Engineer: A tyrosine stands out on this face of the target, a bacterial site-specific integrase, alongside a methionine, a proline and many charged residues.

The target reads: MKSLIISTVEAYLESLHERGYKNNTVMQYRIDLMKAAEFLKKYRQVKEIMPHQIERFLQSDALLLGRRGERLAPRTVQRTLRVLRQYLIWLQDNKWRRVEYLLDVLERAGTSGFGDE

The starting minibinder reads: MIEKVEELIEKAGNSWDEFEDFYESLVNFLKEIGSEKADELIKKAKEIEMEVANVFGKLYDILKDLLEALQ

In silico complex, binder last:
Amino acid sequence: MKSLIISTVEAYLESLHERGYKNNTVMQYRIDLMKAAEFLKKYRQVKEIMPHQIERFLQSDALLLGRRGERLAPRTVQRTLRVLRQYLIWLQDNKWRRVEYLLDVLERAGTSGFGDE
Amino acid sequence: MIEKVEELIEKAGNSWDEFEDFYESLVNFLKEIGSEKADELIKKAKEIEMEVANVFGKLYDILKDLLEALQ
């Protein structure tokens, strides 16, 4: 099945509504997840996401800087990475693709620069 | 030419899917064996999966760069 990154992002966010997440929470998750989706070229297929793109995102202005170019607080960056991780797990749980090797990249970055906590 | 580039991207995706199917079959079989040697081989297989994923990522980079240049 051909599925665009943006389409699976929207499906993931809708699944949160179905699970009872509040609108404000889903809107915050949308903001976080769209940083990654735009960086990964959201109109490409989800199967095209590869580890080196995740590595580039982790060092990107899209993740690390705010709209005015200011460095974001570590907790803000970590929230975005947590949402990205949850989305990737959801992709695998819903049979869109395997993500284990993508999650490994996120785990390594957490131990090297941002903290897992 | 844009259509041809998109066709090549689709073919790469299909090849990646076939590799992942083989990889999953290999790992599942090793898990059924369940020995210390099998566990060691699973670890090596995971390292190889990452290497292959990076190779496919580089191929996607080439094709996507070409696609952008044509648009």

How are its mutants judged?

Analyst: All structures and outcomes are computational estimates, and none has been measured. Each mutant is compared with the parent, the best design so far, and its replacements carry forward only if it ranks better. Replaced residues are always the binder's, and the partners they touch are the target's.

Engineer: Take E6Q with W16M. In the first helix, Glu6 forms a salt bridge with Arg44, and Trp16 rests on the target's Met50 and Tyr101.

Analyst: The pair is expected to reduce affinity sharply, and no reliable pose emerges. Methionine probably covers that patch less well than a broad indole, though the lost charge could also matter.

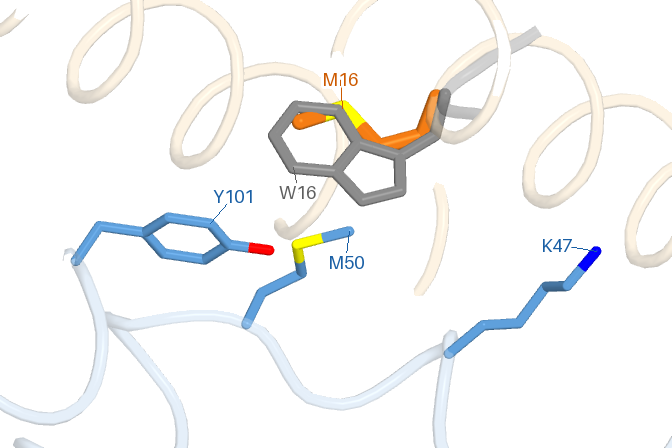
W16M overlaid on the parent's pose near Lys47, Met50 and Tyr101, with the old side chain gray, the new orange and target residues blue. The close-ups each come from a single predicted structure, whose polar contacts are dashed; a bond that most other predictions lack is treated as absent in the text.

Engineer: What about E49Q and K64Y in the second helix? Glu49 pairs with Arg98 and touches Tyr101, while Lys64 pairs with Glu48 but sits near the positive Arg44.

Analyst: This ranks better and becomes the parent. Tyr64 lies against Arg44 and Glu48, hydrogen bonding to the latter. Gln49 keeps only the Tyr101 contact, and the salt bridges of the binder's Glu6 and Glu68 disappear. Trading repulsion for ring packing plausibly outweighs those losses.

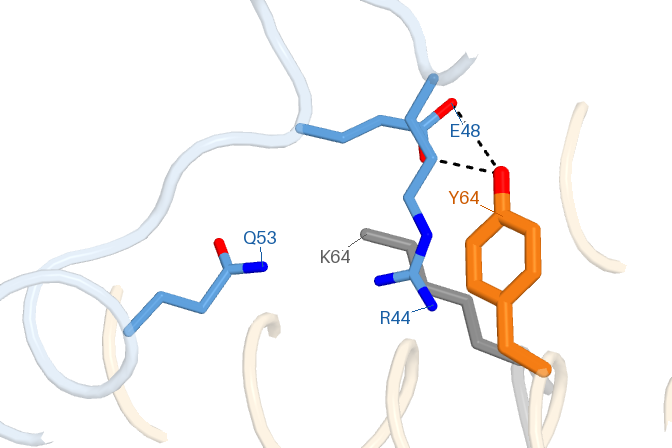
K64Y beside the target's Arg44, Glu48 and Gln53.

Engineer: And N54I alone? Asn54 hydrogen bonds to the backbone of His52.

Analyst: It is predicted to stabilize the complex, so it is kept. Ile54 settles against Pro51, suggesting that nonpolar contact with the proline ring is worth more than that hydrogen bond.

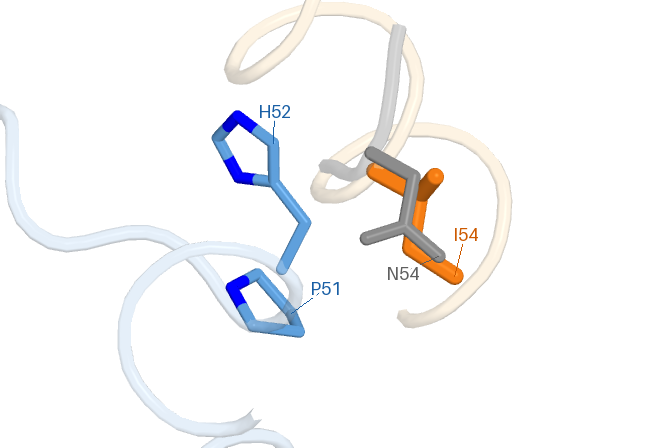
N54I beside the target's Pro51 and His52.

Engineer: Next, E20K with Y64H. Glu20 now only grazes Arg98 and Tyr101, while Tyr64 spans Arg44 and Glu48.

Analyst: The mutant is far inferior by the score, with no dependable placement. Lysine may repel Arg98, and histidine's smaller ring may bridge those partners poorly.

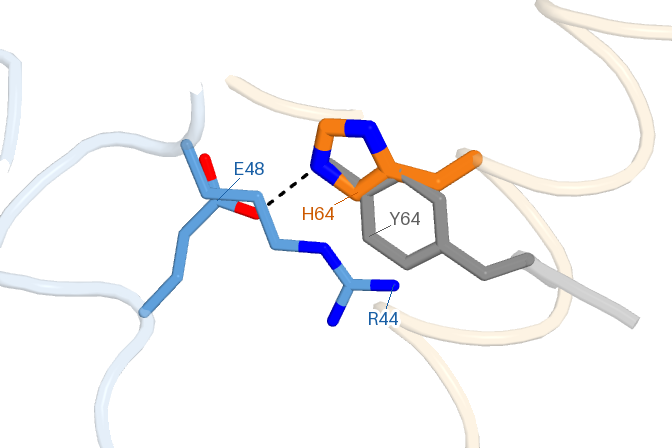
Y64H near the target's Arg44 and Glu48.

Engineer: How do E18K, I54D and Y60F fare? Glu18 has no lasting partner, Ile54 meets Pro51, and Tyr60 leans on Glu48.

Analyst: They rank far worse. Lys18 stays uninvolved and Phe60 touches Glu48 and the target's Met50, but Asp54 hardly reaches Pro51, and the binder's Gly57 loses its backbone hydrogen bond to His52. A charge in place of nonpolar packing is my main suspect.

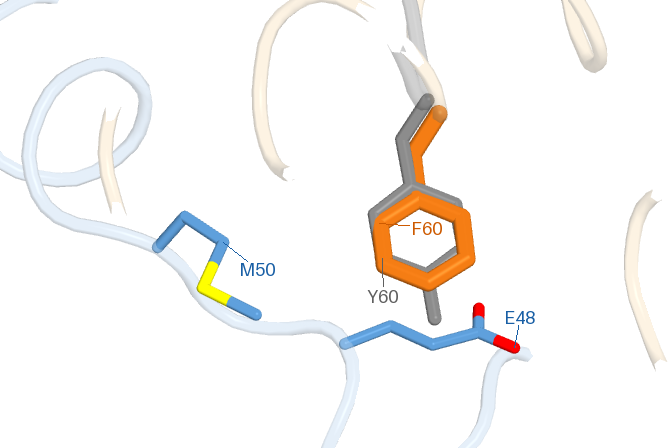
Y60F against the target's Glu48 and Met50.

Engineer: Consider I9A, G13K and E20I. Ile9 skims Glu48, Gly13 skims Lys47, and Glu20 lies at the edge of Arg98 and Tyr101.

Analyst: Binding is much less likely, by the model, and the pose is uncertain. Lys13 could crowd and repel Lys47, while Ala9 might weaken the binder's own core.

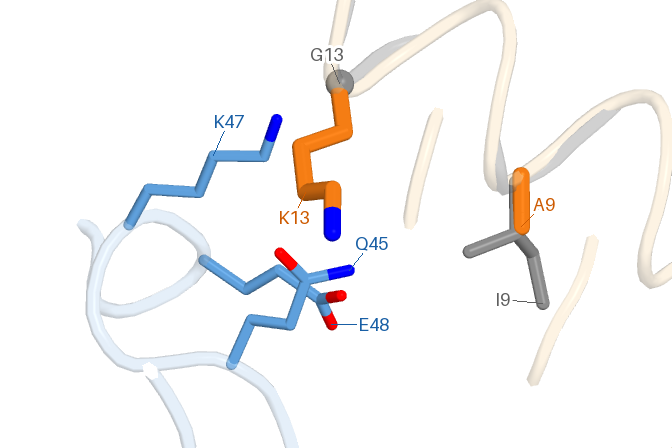
G13K and I9A overlaid on the parent's pose near the target's Gln45, Lys47 and Glu48.

Engineer: What of N14W with E20Y? Asn14 only brushes Lys47, as Glu20 does Arg98 and Tyr101.

Analyst: A large drop in affinity is expected, with no convincing pose. Bulky rings may not fit at the rim, but such faint original contacts explain little.

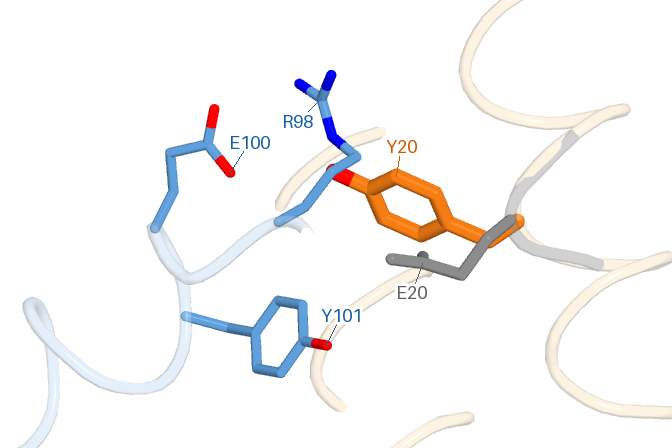
E20Y overlaid on the parent's pose near the target's Arg98, Glu100 and Tyr101.

Engineer: Then E24K and Y60E? Glu24 just reaches Arg98, and Tyr60 lies on Glu48.

Analyst: These are predicted to destabilize the complex severely, leaving its arrangement unresolved. Each puts a charge near a like charge on the target, so repulsion is a reasonable guess.

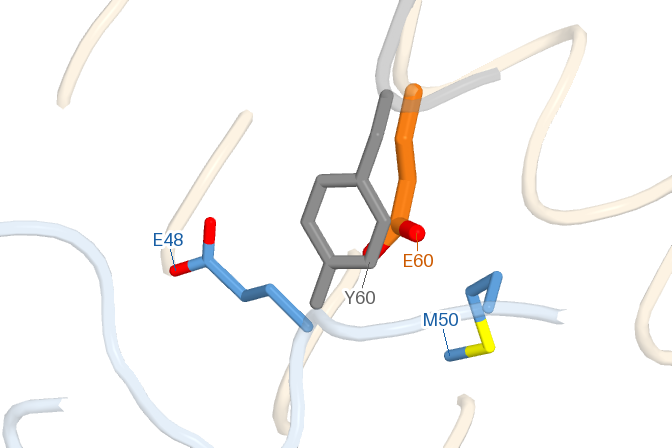
Y60E overlaid on the parent's pose near the target's Glu48 and Met50.

Engineer: Now M1S, E20N and Q49E. Met1 has no regular partner, Glu20 grazes Arg98 and Tyr101, and Gln49 touches Tyr101.

Analyst: This mutant is superior by the score and takes over as parent. Glu49 regains its salt bridge to Arg98, while Ser1 and Asn20 make no persistent contact. The binder's Trp16 adds packing and a backbone hydrogen bond at Lys47. The restored bridge probably helps, and its return suggests that K64Y drove the earlier gain.

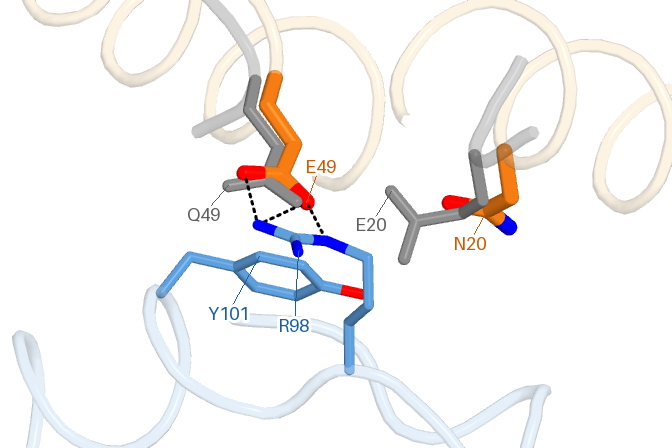
Q49E and E20N near the target's Arg98 and Tyr101.

Engineer: How about F56V with D61M? Phe56 has only glancing contact with the target's Met50. Asp61 sits against His52, hydrogen bonds to it and pairs with Arg56.

Analyst: It ranks worse. Val56 does meet Met50, and the binder's Glu24 picks up a salt bridge to Arg98, but Met61 scarcely reaches His52 or Arg56. That polar corner seems to prefer a carboxylate.

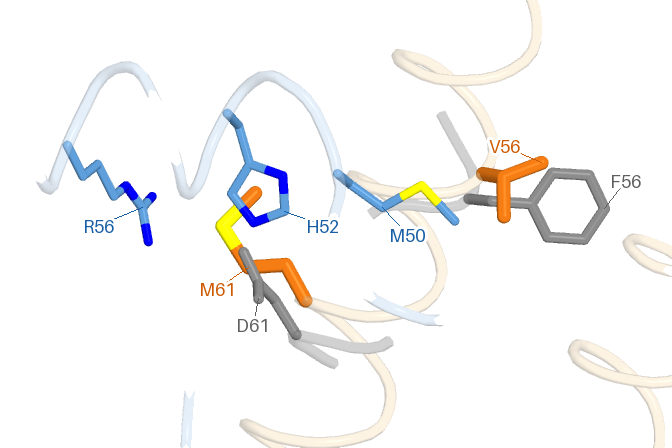
D61M and F56V near the target's Met50, His52 and Arg56.

Engineer: Take G13D, W16L and A53Y. Gly13 makes a backbone hydrogen bond to Lys47. Trp16 covers the target's Lys47, Met50 and Tyr101, and Ala53 nestles against Pro51 and Tyr101.

Analyst: Affinity is expected to fall steeply. Tyr53 adds a hydrogen bond to Arg98 and Asp13 one to Gln45, but Asp13 also approaches the negative Glu48. Leu16 loses Tyr101 and the hydrogen bond to Lys47. The new contacts apparently cannot offset those costs.

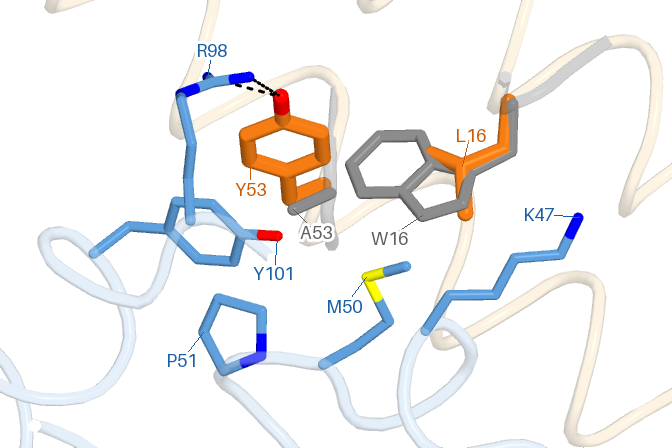
A53Y and W16L among the target's Lys47, Met50, Pro51, Arg98 and Tyr101.

Engineer: What does Y64S do by itself? Tyr64 lies across Arg44 and Glu48, hydrogen bonding to the glutamate.

Analyst: It ranks far worse. Ser64 hydrogen bonds to Arg44 but gives up the packing and the bond to Glu48. As a lone replacement, it is direct evidence for the tyrosine, whose ring and reach serine presumably cannot match.

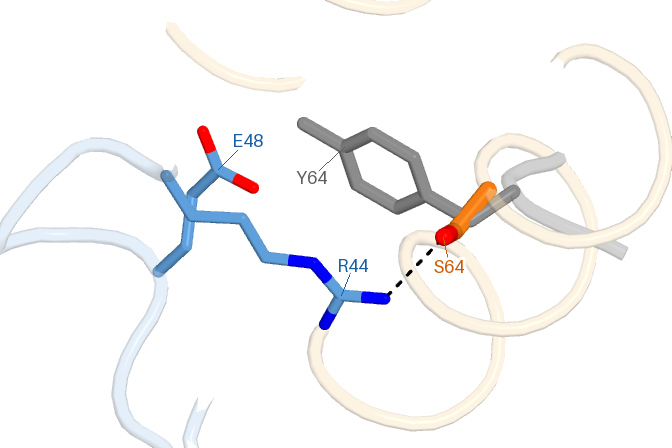
Y64S between the target's Arg44 and Glu48.

Engineer: And E49D, I54L and Y60K? Glu49 engages Arg98 and Tyr101, Ile54 meets Pro51, and Tyr60 covers the target's Glu48 and Met50.

Analyst: By the model, this is far less likely to bind, and it finds no trustworthy pose. Aspartate may fall short of Arg98, leucine changes the shape facing Pro51, and lysine removes a ring. Any could contribute.

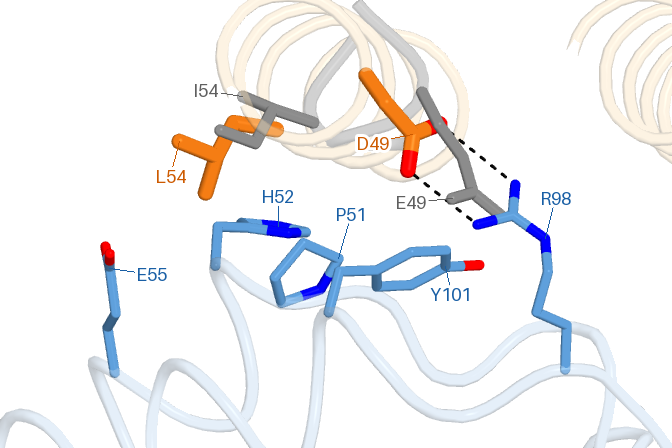
E49D and I54L near the target's Pro51, His52, Arg98 and Tyr101.

Engineer: Consider K46T, F56R and Y64Q. Lys46 pairs with Glu100, Phe56 skims the target's Met50, and Tyr64 spans Arg44 and Glu48.

Analyst: Strong destabilization is predicted, with no clear binding geometry. A salt bridge partner and the tyrosine ring go together, and arginine may disturb the binder's core, so the cause remains ambiguous.

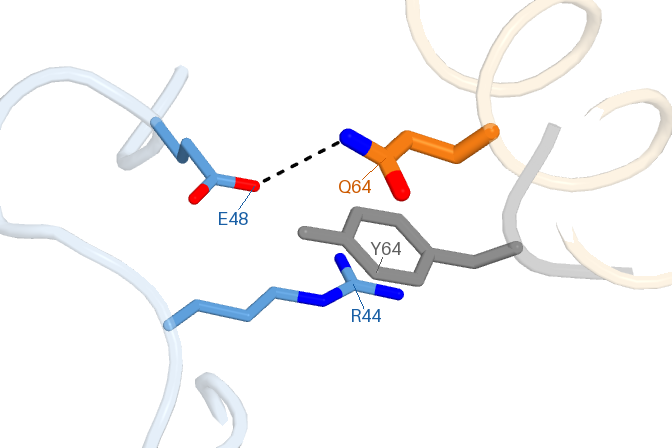
Y64Q near the target's Arg44 and Glu48.

Engineer: What about W16K with D17Y? Trp16 lies over the target's Lys47, Met50 and Tyr101, and Asp17 forms a salt bridge with Lys47.

Analyst: By the score it is greatly inferior, and its placement is unreliable. Lys47 would lose an acidic partner and gain a positive neighbor, while the nonpolar patch would lose its indole cover.

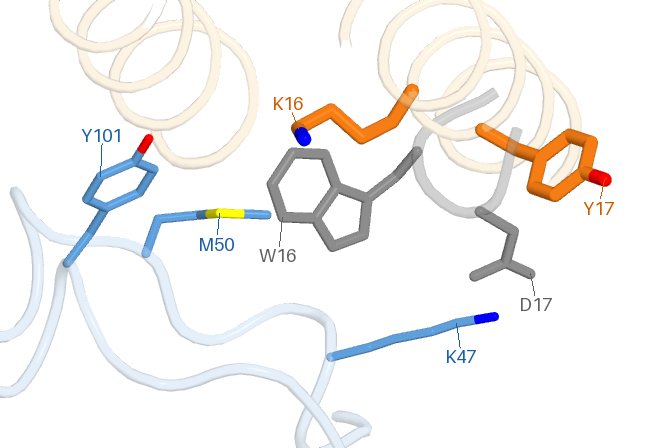
W16K and D17Y near the target's Lys47, Met50 and Tyr101.

Engineer: Then E49D, D61A and Y64F? Glu49 pairs with Arg98, Asp61 holds His52 and Arg56, and Tyr64 hydrogen bonds to Glu48.

Analyst: The set is expected to reduce affinity heavily, and no credible pose results. Shortening one acid, removing another and deleting a hydroxyl probably weakens several polar anchors at once. The hydroxyl's own value stays unknown.

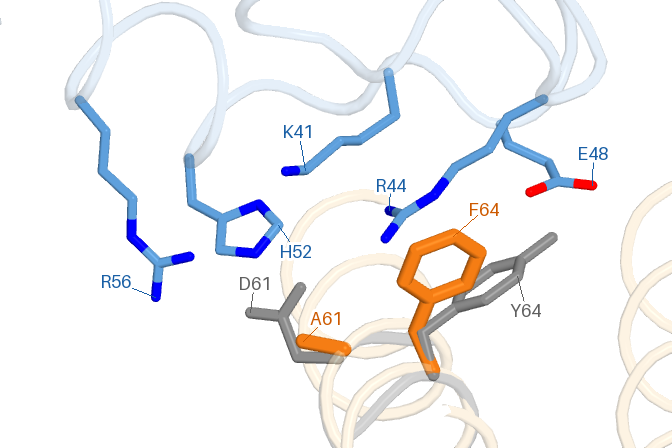
Y64F and D61A overlaid on the parent's pose near the target's Arg44, Glu48, His52 and Arg56.

Engineer: How do A53W and F56W compare? Ala53 sits against Pro51 and Tyr101, and Phe56 grazes the target's Met50.

Analyst: They rank worse. Trp53 extends to Arg98, Val99 and Leu102, and Trp56 rests on Met50. However, the binder's Trp16 loses Tyr101 and its hydrogen bond to Lys47, and its Tyr23 leaves Arg98. The added bulk may displace the first helix.

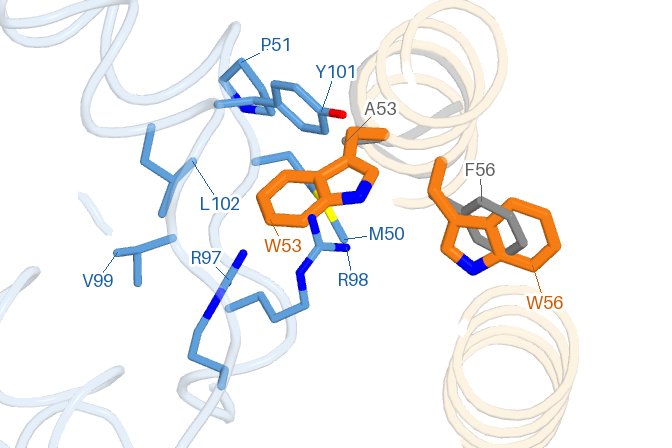
A53W and F56W near the target's Met50, Pro51, Arg98, Tyr101 and Leu102.

Engineer: And D17E with Y23L? Asp17 pairs with Lys47, and Tyr23 lies against Arg98.

Analyst: The model makes this less likely to bind. Glu17 preserves the salt bridge, but Leu23 has no lasting contact, so losing the ring against arginine seems the likelier cause.

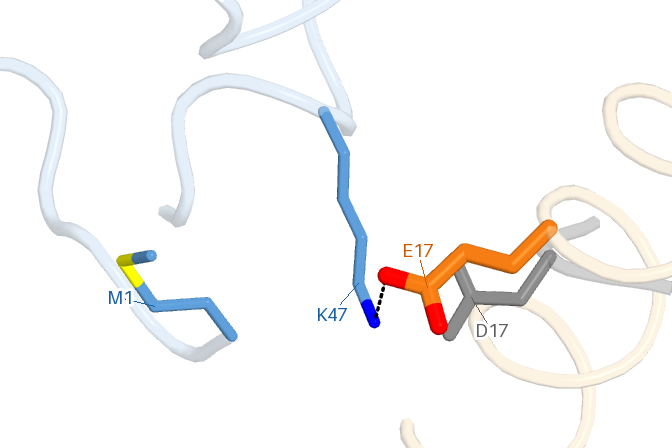
D17E near the target's Met1 and Lys47.

Engineer: Which design comes out best overall?

Analyst: The one carrying M1S, E20N, N54I and K64Y, with Glu49 restored. It ranks far better than the start, and its predicted interface is confident.

Its sequence is: SIEKVEELIEKAGNSWDEFNDFYESLVNFLKEIGSEKADELIKKAKEIEMEVAIVFGKLYDILYDLLEALQ

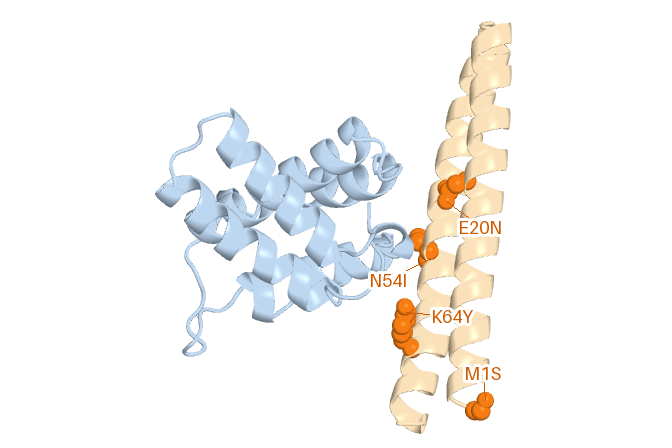
The whole final complex, with the target pale blue, the binder pale orange and side chains that differ from the start as orange spheres.

Engineer: So what does this target want from a binder?

Analyst: The predictions favor nonpolar cover for the target's Met50, Pro51 and Tyr101: tryptophan at binder position 16, a small alanine at 53, isoleucine at 54 and tyrosine at 60. They also favor tyrosine at 64, across Arg44 and Glu48, and at 23, against Arg98. Around these, the binder's Asp17 complements Lys47, Lys46 complements Glu100, Glu49 complements Arg98, and Asp61 complements His52 and Arg56.

They disfavor shrinking the aromatic anchors, adding bulk at 13 or 53, and placing like charges together. Only Ile54 and Tyr64 are supported by single replacements, so the other preferences remain inferences from contacts and combined changes.